The target is a bacterial protein with an IS200-like transposase domain. The site combines a patch of strands with neighboring helices and loops, offering aromatic, aliphatic and charged side chains to a helical minibinder of 90 residues. All structures and binding effects here are predicted by computation, not measured in a laboratory.

Target sequence: MLNKFKDKYKIESSRLKGYDYSQNGVYFITICLKDRKHSFGKIVNEKMILGEIGKITQKFWQEIPNHFPFVTLDEYQIMPDHLHGIIEISCNQINTVETQHCCVSKSNTFYQIKSGSLPVIIRSFKSIVTKTVNINFSNLKFNWQSGFYDRIIRNEIELNKIREYIQNNPKMWRENEENIIENIFKPE

Starting binder: MTLKEIFESILSAVNNGAERYVIMFKLNVAQGPLGQFKDDYLDRLTDEQKAMVREAFALIKLGQDSKDYDEIRGYLRQIIALVDELENAQ

The predicted pose of the binder on its target:
Amino acid sequence: MLNKFKDKYKIESSRLKGYDYSQNGVYFITICLKDRKHSFGKIVNEKMILGEIGKITQKFWQEIPNHFPFVTLDEYQIMPDHLHGIIEISCNQINTVETQHCCVSKSNTFYQIKSGSLPVIIRSFKSIVTKTVNINFSNLKFNWQSGFYDRIIRNEIELNKIREYIQNNPKMWRENEENIIENIFKPE
Amino acid sequence: MTLKEIFESILSAVNNGAERYVIMFKLNVAQGPLGQFKDDYLDRLTDEQKAMVREAFALIKLGQDSKDYDEIRGYLRQIIALVDELENAQ
């Protein structure tokens, strides 16, 4: 599977211009709201119930591959004040420059793919969510924390553990926000 | 909860034998409160204090990647010291 990202080394040498395969990988992503507000919705009976902003956020998360075709989405979970997701970045350029469909737009996306794809993807996602929320809910103070938290997933065992964590996150949630760490960390 | 209390809770989980992946997830979640502190005080932090925040995040990453529980305890004690100083300065 990983060899698909770097297979055909004979071809890679002729196509390394404009493509940076060093960003290929599977990433665990955490994105937080500012002020710990429960803007995305609430947990009821161990299930996440999305509010309007949560639904907007889910829509644009699911649409990430439409704007970044080299992205594949794995498990994700929107929580009341944050979200977790698994993003695979897989840029495979097989043909010549004239067919540059992997990782590429005509503007400056070429350069950004080469040395910073994940931050660009997340910034674009956060931006469209914020714009849409501000248009529809102009009296709300909807703010993300700056940046995001990522961790490369190194093997299938780790991937499955993280998938399980994401799937079970609503079951571990507690109403007491001050003890969120204890609630989330119960491995059951 | 203060940042100090959050990371002390994680250290307690390590001392009570929590699985490595549980500790990694606790550290992942703790980045949220630390990031909130950074955002809340960004204009009031000195350059030295900003470096302390960056160091705390770096130590979190080291803790997430470590397979050695003694290393993880060491990172957590350093994080606790950093965030305690940062919070007391505000």

## Mutant 1

What does Q31R/D40E do to the starting design?

It is computed to be strongly unfavorable, leaving no reliable binding pose. In the binder's second helix, Gln31 originally lies against target Tyr149 and makes a backbone hydrogen bond to it, while Asp40 sits near the like-charged target Asp35. Arginine may fit poorly, and glutamate keeps the negative charge, but their effects cannot be separated.

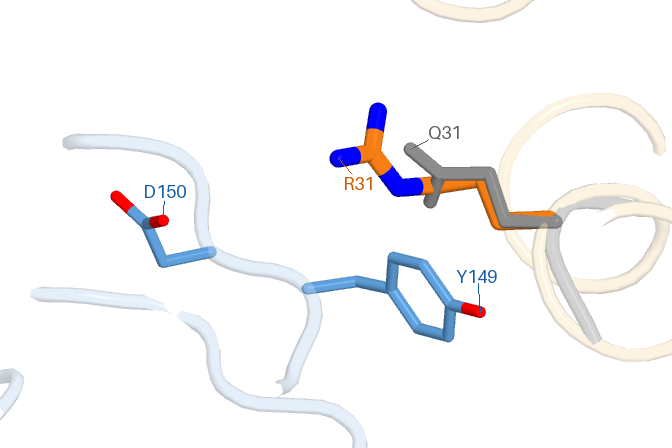
Q31R overlaid on the earlier pose near target Tyr149 and Asp150, with the old side chain gray, the new orange and target residues blue. Dashes in these pictures mark polar contacts in a single prediction; the description keeps to bonds found in a majority of the models.

## Mutant 2

How does Q31N/Q64S fare?

This pair is also computed to be highly unfavorable, and the binder cannot be placed with confidence. Both edits shorten a binder glutamine: Gln31 rests on target Tyr149, and Gln64, in the third helix, on target Arg151. The shorter side chains may fail to reach these partners.

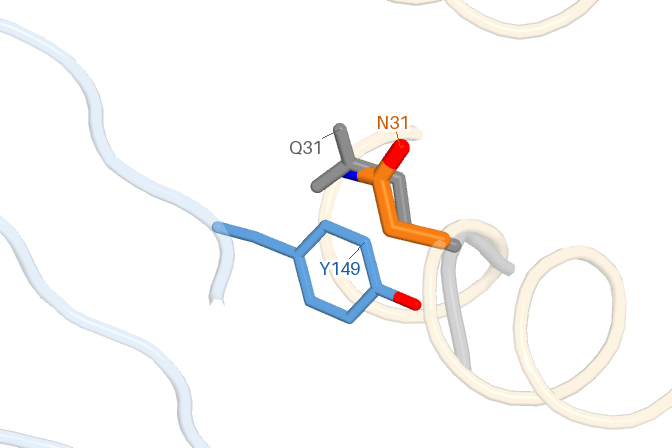
Q31N overlaid on the earlier pose beside target Tyr149.

## Mutant 3

What happens with G32L/Q36E?

The change is computed to be very unfavorable, with no dependable pose. In the starting binder's second helix, Gly32 makes a backbone hydrogen bond to target Gln145, and Gln36 hydrogen-bonds to target Asp35, including its backbone. Leucine may crowd a close approach, while glutamate replaces a hydrogen-bond donor with a charge that could repel the aspartate.

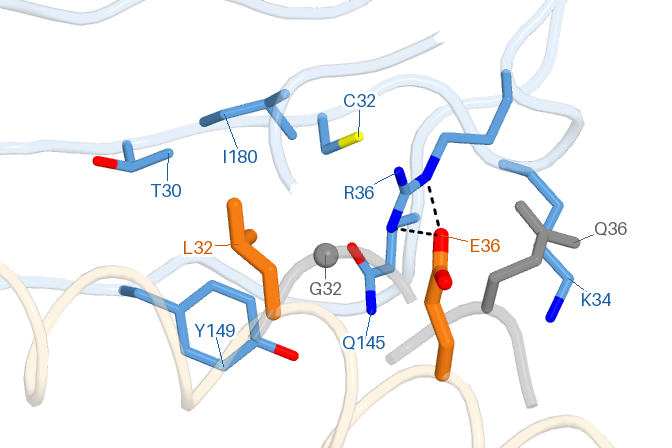
G32L/Q36E with target Cys32, Lys34, Arg36 and Gln145.

## Mutant 4

What comes of the aromatic exchanges Y21W/F25Y?

They are computed to be strongly unfavorable, and no convincing complex emerges. On the binder's second helix, Tyr21 originally leans on target Glu158 and Lys161, while Phe25 nestles against target Phe28, Ile162 and Tyr165. Tryptophan may be too bulky, or the added hydroxyl may suit the latter, largely nonpolar patch poorly.

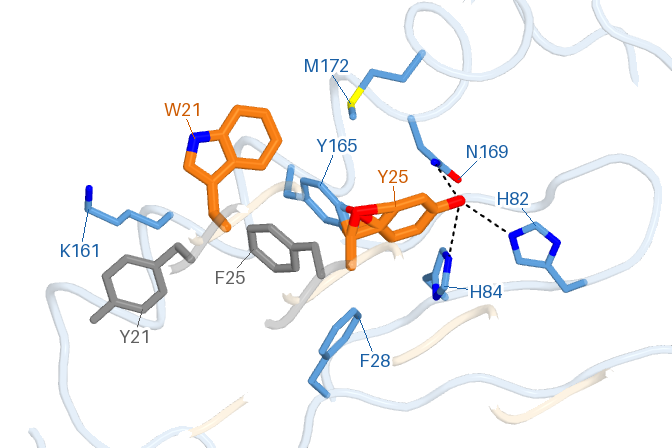
Y21W/F25Y with target Phe28, Lys161 and Tyr165.

## Mutant 5

Does S9R/G74S make a difference?

It is computed to be favorable and replaces the starting design as the running best. Binder Ser9, in the first helix, has no stable partner, whereas Arg9 grazes target Glu182 and Phe185. Attraction to the glutamate might help, but such light contact explains little. Binder position 74, in the fourth helix, makes no lasting contact either way, and neither edit can be credited alone.

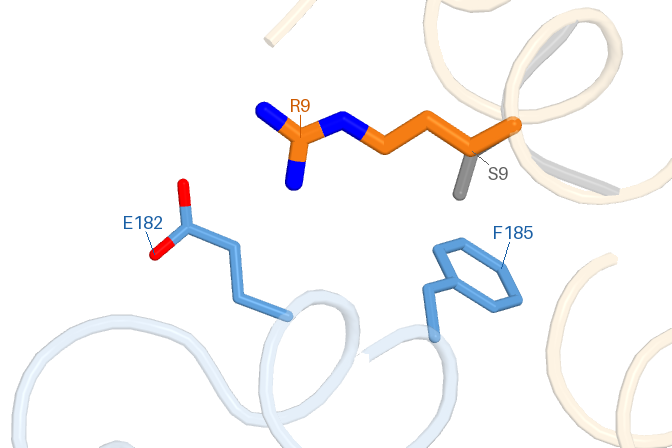
S9R near target Glu182 and Phe185, with the old binder overlaid on the new pose.

## Mutant 6

What does adding N28H/A81V do?

It is computed to be sharply unfavorable, leaving the pose uncertain. Binder Asn28, in the second helix, sits against target Phe28 and hydrogen-bonds to target Thr30, a geometry that a larger histidine ring may not reproduce. Binder Ala81 has no steady contact, though valine there could disturb the fourth helix.

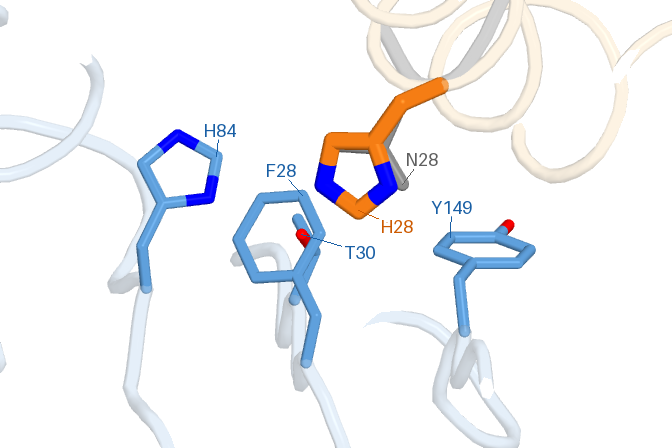
N28H overlaid on the earlier pose near target Phe28 and Thr30.

## Mutant 7

How does F25H/L62I compare with the running best?

It is computed to be highly unfavorable, with no reliable pose. Histidine keeps a ring at binder position 25 but is more polar, probably a poor match for target Phe28, Ile162 and Tyr165. Binder Leu62 lacks a stable partner, yet a beta-branched replacement could strain the third helix.

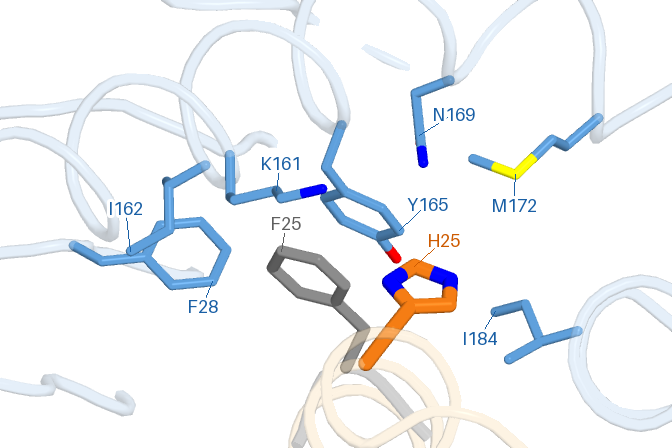
F25H overlaid on the earlier pose among target Phe28, Ile162 and Tyr165.

## Mutant 8

What is the effect of V29M/E85H?

The pair is computed to be favorable and is carried forward. In the binder's second helix, Val29 touches target Ile184, while the longer, flexible Met29 meets target His82 and Ile181. The pose shifts, bringing binder Glu48 against target Leu2. This repacking may explain the gain, although E85H, in the fourth helix and without steady contacts, could contribute.

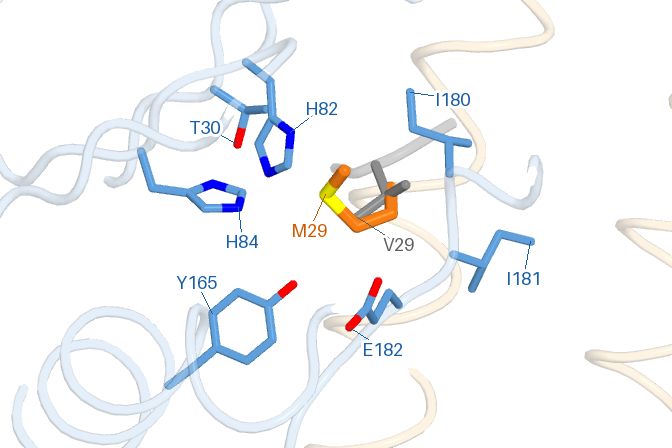
V29M with target His82 and Ile181.

## Mutant 9

Where does F25Y/M29F lead?

It is computed to be strongly unfavorable, and the binder has no trustworthy placement. In the running best, Phe25 contacts target Phe28, Ile162, Tyr165 and Phe185. Tyrosine here accompanies a loss again, which suggests its hydroxyl is unwelcome, but a rigid ring replacing binder Met29 could also crowd target His82 and Ile181.

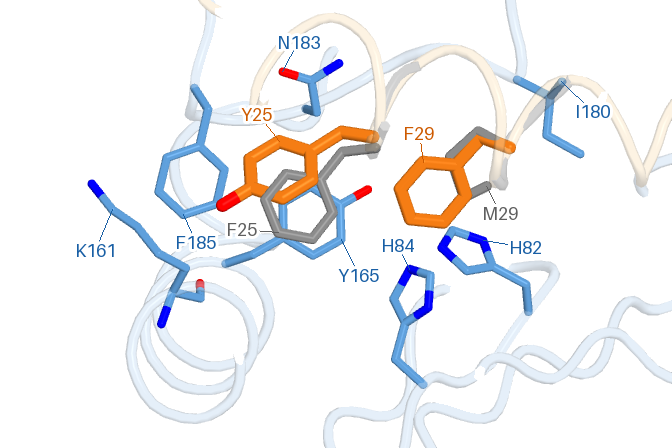
F25Y/M29F overlaid on the earlier pose near target His82, Tyr165 and Phe185.

## Mutant 10

What about I6R/N28L?

This mutant is computed to be very unfavorable and adopts a different pose. Binder Ile6, in the first helix, has no steady contact by now, while Arg6 forms a salt bridge with target Glu178 and a hydrogen bond to the backbone of target Arg174. Binder Leu28 lies against target Thr30, Cys32 and Tyr149, with a backbone hydrogen bond to target Arg36. These gains may not repay losing the asparagine's contact with target Phe28 and hydrogen bond to Thr30.

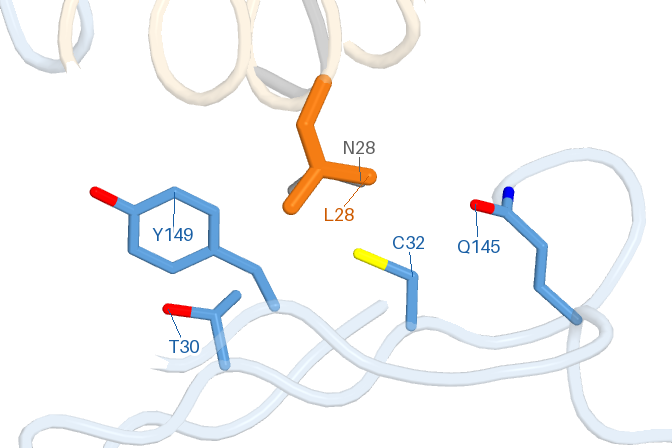
N28L near target Thr30, Cys32 and Tyr149, with the old binder overlaid on the new pose.

## Mutant 11

How does the binder respond to K50M/R54F?

The result is computed to be severely unfavorable, with no dependable pose. Neither Lys50 nor Arg54, in the binder's third helix, steadily touches the target, so contacts do not explain this. Trading two positive charges for nonpolar groups might affect the binder's own fold.

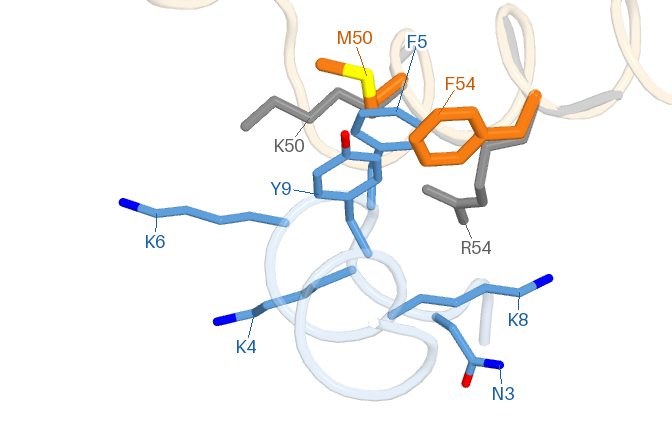
K50M/R54F overlaid on the earlier pose with target Lys4, Phe5 and Tyr9.

## Mutant 12

What follows from K61I/D65L?

It is computed to be strongly unfavorable. In the running best's third helix, Lys61 hydrogen-bonds to the backbone of target Asp150, and Asp65 forms salt bridges with target Arg151 and Arg154. Nonpolar side chains can do neither, which probably explains the loss. The binder sits differently, with its Ile61 on target Tyr19 and its Leu65 just brushing target Ile94.

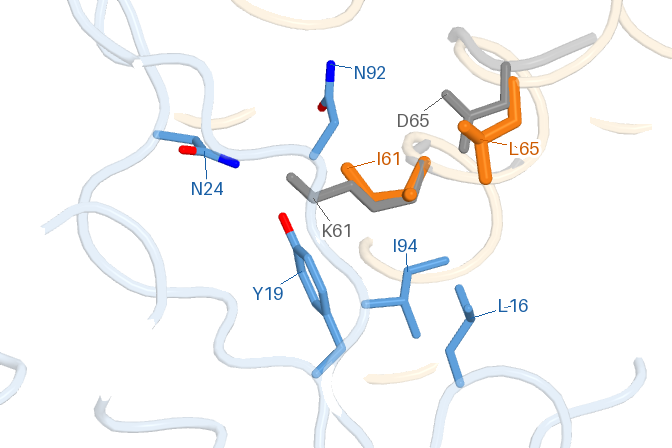
K61I/D65L near target Tyr19 and Ile94, with the old binder overlaid on the new pose.

## Mutant 13

What does M29D do on its own?

It is computed to be favorable and joins the running best. Binder Asp29 gives up methionine's packing against target His82 and Ile181 for a hydrogen bond to target Tyr165. As the pose shifts, binder Phe25 gains contact with target Lys161, and binder Glu48 leaves target Leu2. A carboxylate is a good acceptor for a tyrosine hydroxyl, and that bond, with the adjusted pose, plausibly outweighs the lost packing.

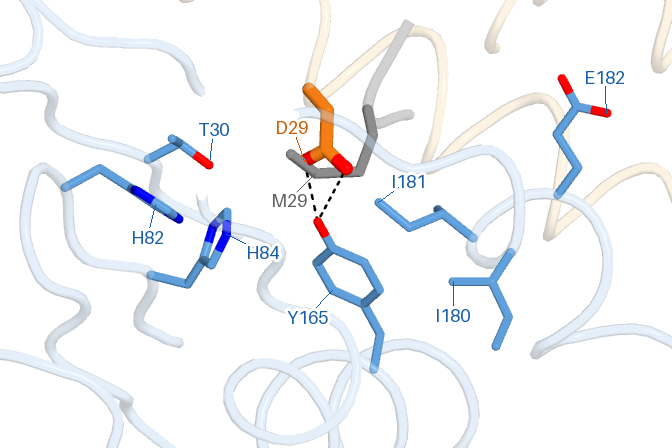
M29D with target His82, Tyr165 and Ile181.

## Mutant 14

How does R9A/F25Q turn out?

It is computed to be highly unfavorable. Binder Gln25 keeps only target Tyr165, losing Phe28, Lys161 and Ile162, while binder Ala9 lacks arginine's faint contact with target Glu178. In the shifted pose, binder Met24 leaves target Ile162 and binder Gln64 meets target Arg151. Reduced hydrophobic packing is the likelier cause, though neither edit is tested alone.

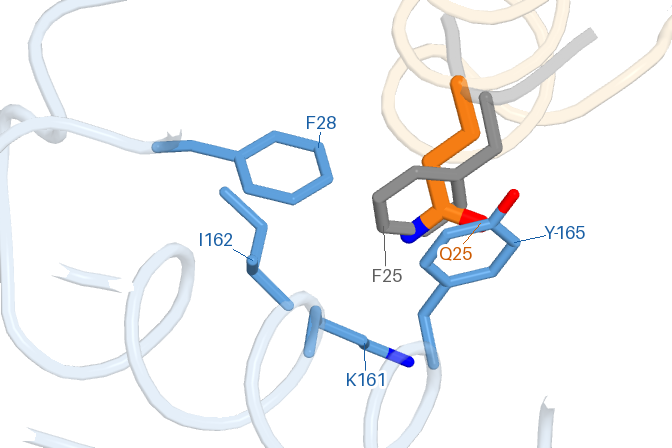
F25Q with target Phe28, Lys161, Ile162 and Tyr165.

## Mutant 15

What is the outcome of A51V/Q78D?

It is computed to be roughly neutral, so the running best stands. Binder positions 51 and 78, in the third and fourth helices, make no lasting target contact before or after, consistent with the lack of effect.

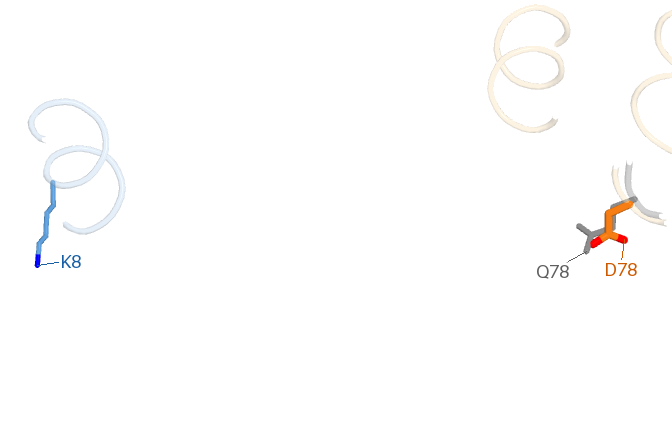
Q78D with target Lys8.

## The overall best

Mutant 13 is the overall best, carrying S9R/V29D/G74S/E85H relative to the start. It is computed to be far more favorable than the starting design, with a confidently predicted interface.

Final binder: MTLKEIFERILSAVNNGAERYVIMFKLNDAQGPLGQFKDDYLDRLTDEQKAMVREAFALIKLGQDSKDYDEIRSYLRQIIALVDHLENAQ

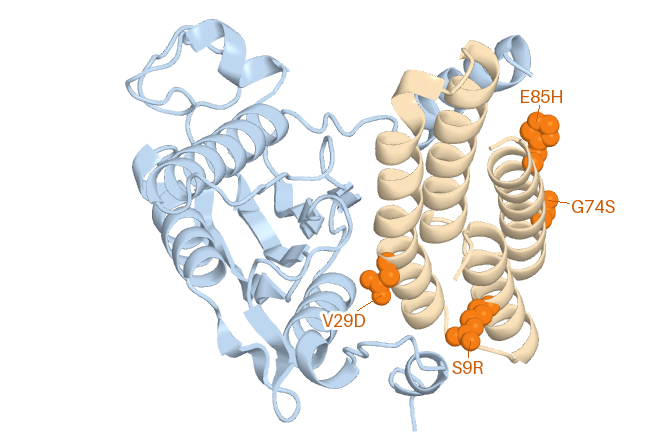
The final complex, with the target pale blue, the binder pale orange and side chains that differ from the start as orange spheres.

## What does this target want from a binder?

The predictions favor an interface carried by the binder's second helix. Its center is hydrophobic: Phe25 against target Phe28, Ile162 and Tyr165, flanked by binder Tyr21 and Met24. Around it they favor a small amide at binder position 28 for target Thr30, and aspartate at 29 for target Tyr165, the only edit isolated as a gain. Binder Gln31, Gly32, Gln36 and Asp39 retain hydrogen bonds to target Tyr149, Gln145, Asp35 and Ser146, respectively. On the third helix, the favored design keeps Phe57 against target Tyr149, a donor at 61 for the target Asp150 backbone, and an acid at 65 for target Arg151 and Arg154.

The predictions argue against more polar side chains at binder position 25, bulkier ones at 21, 28 or 32, resizing Gln31, an acid at 36, and nonpolar replacements at 50, 54, 61 or 65. Each warning rests on paired edits, so the blame on any single position remains an inference.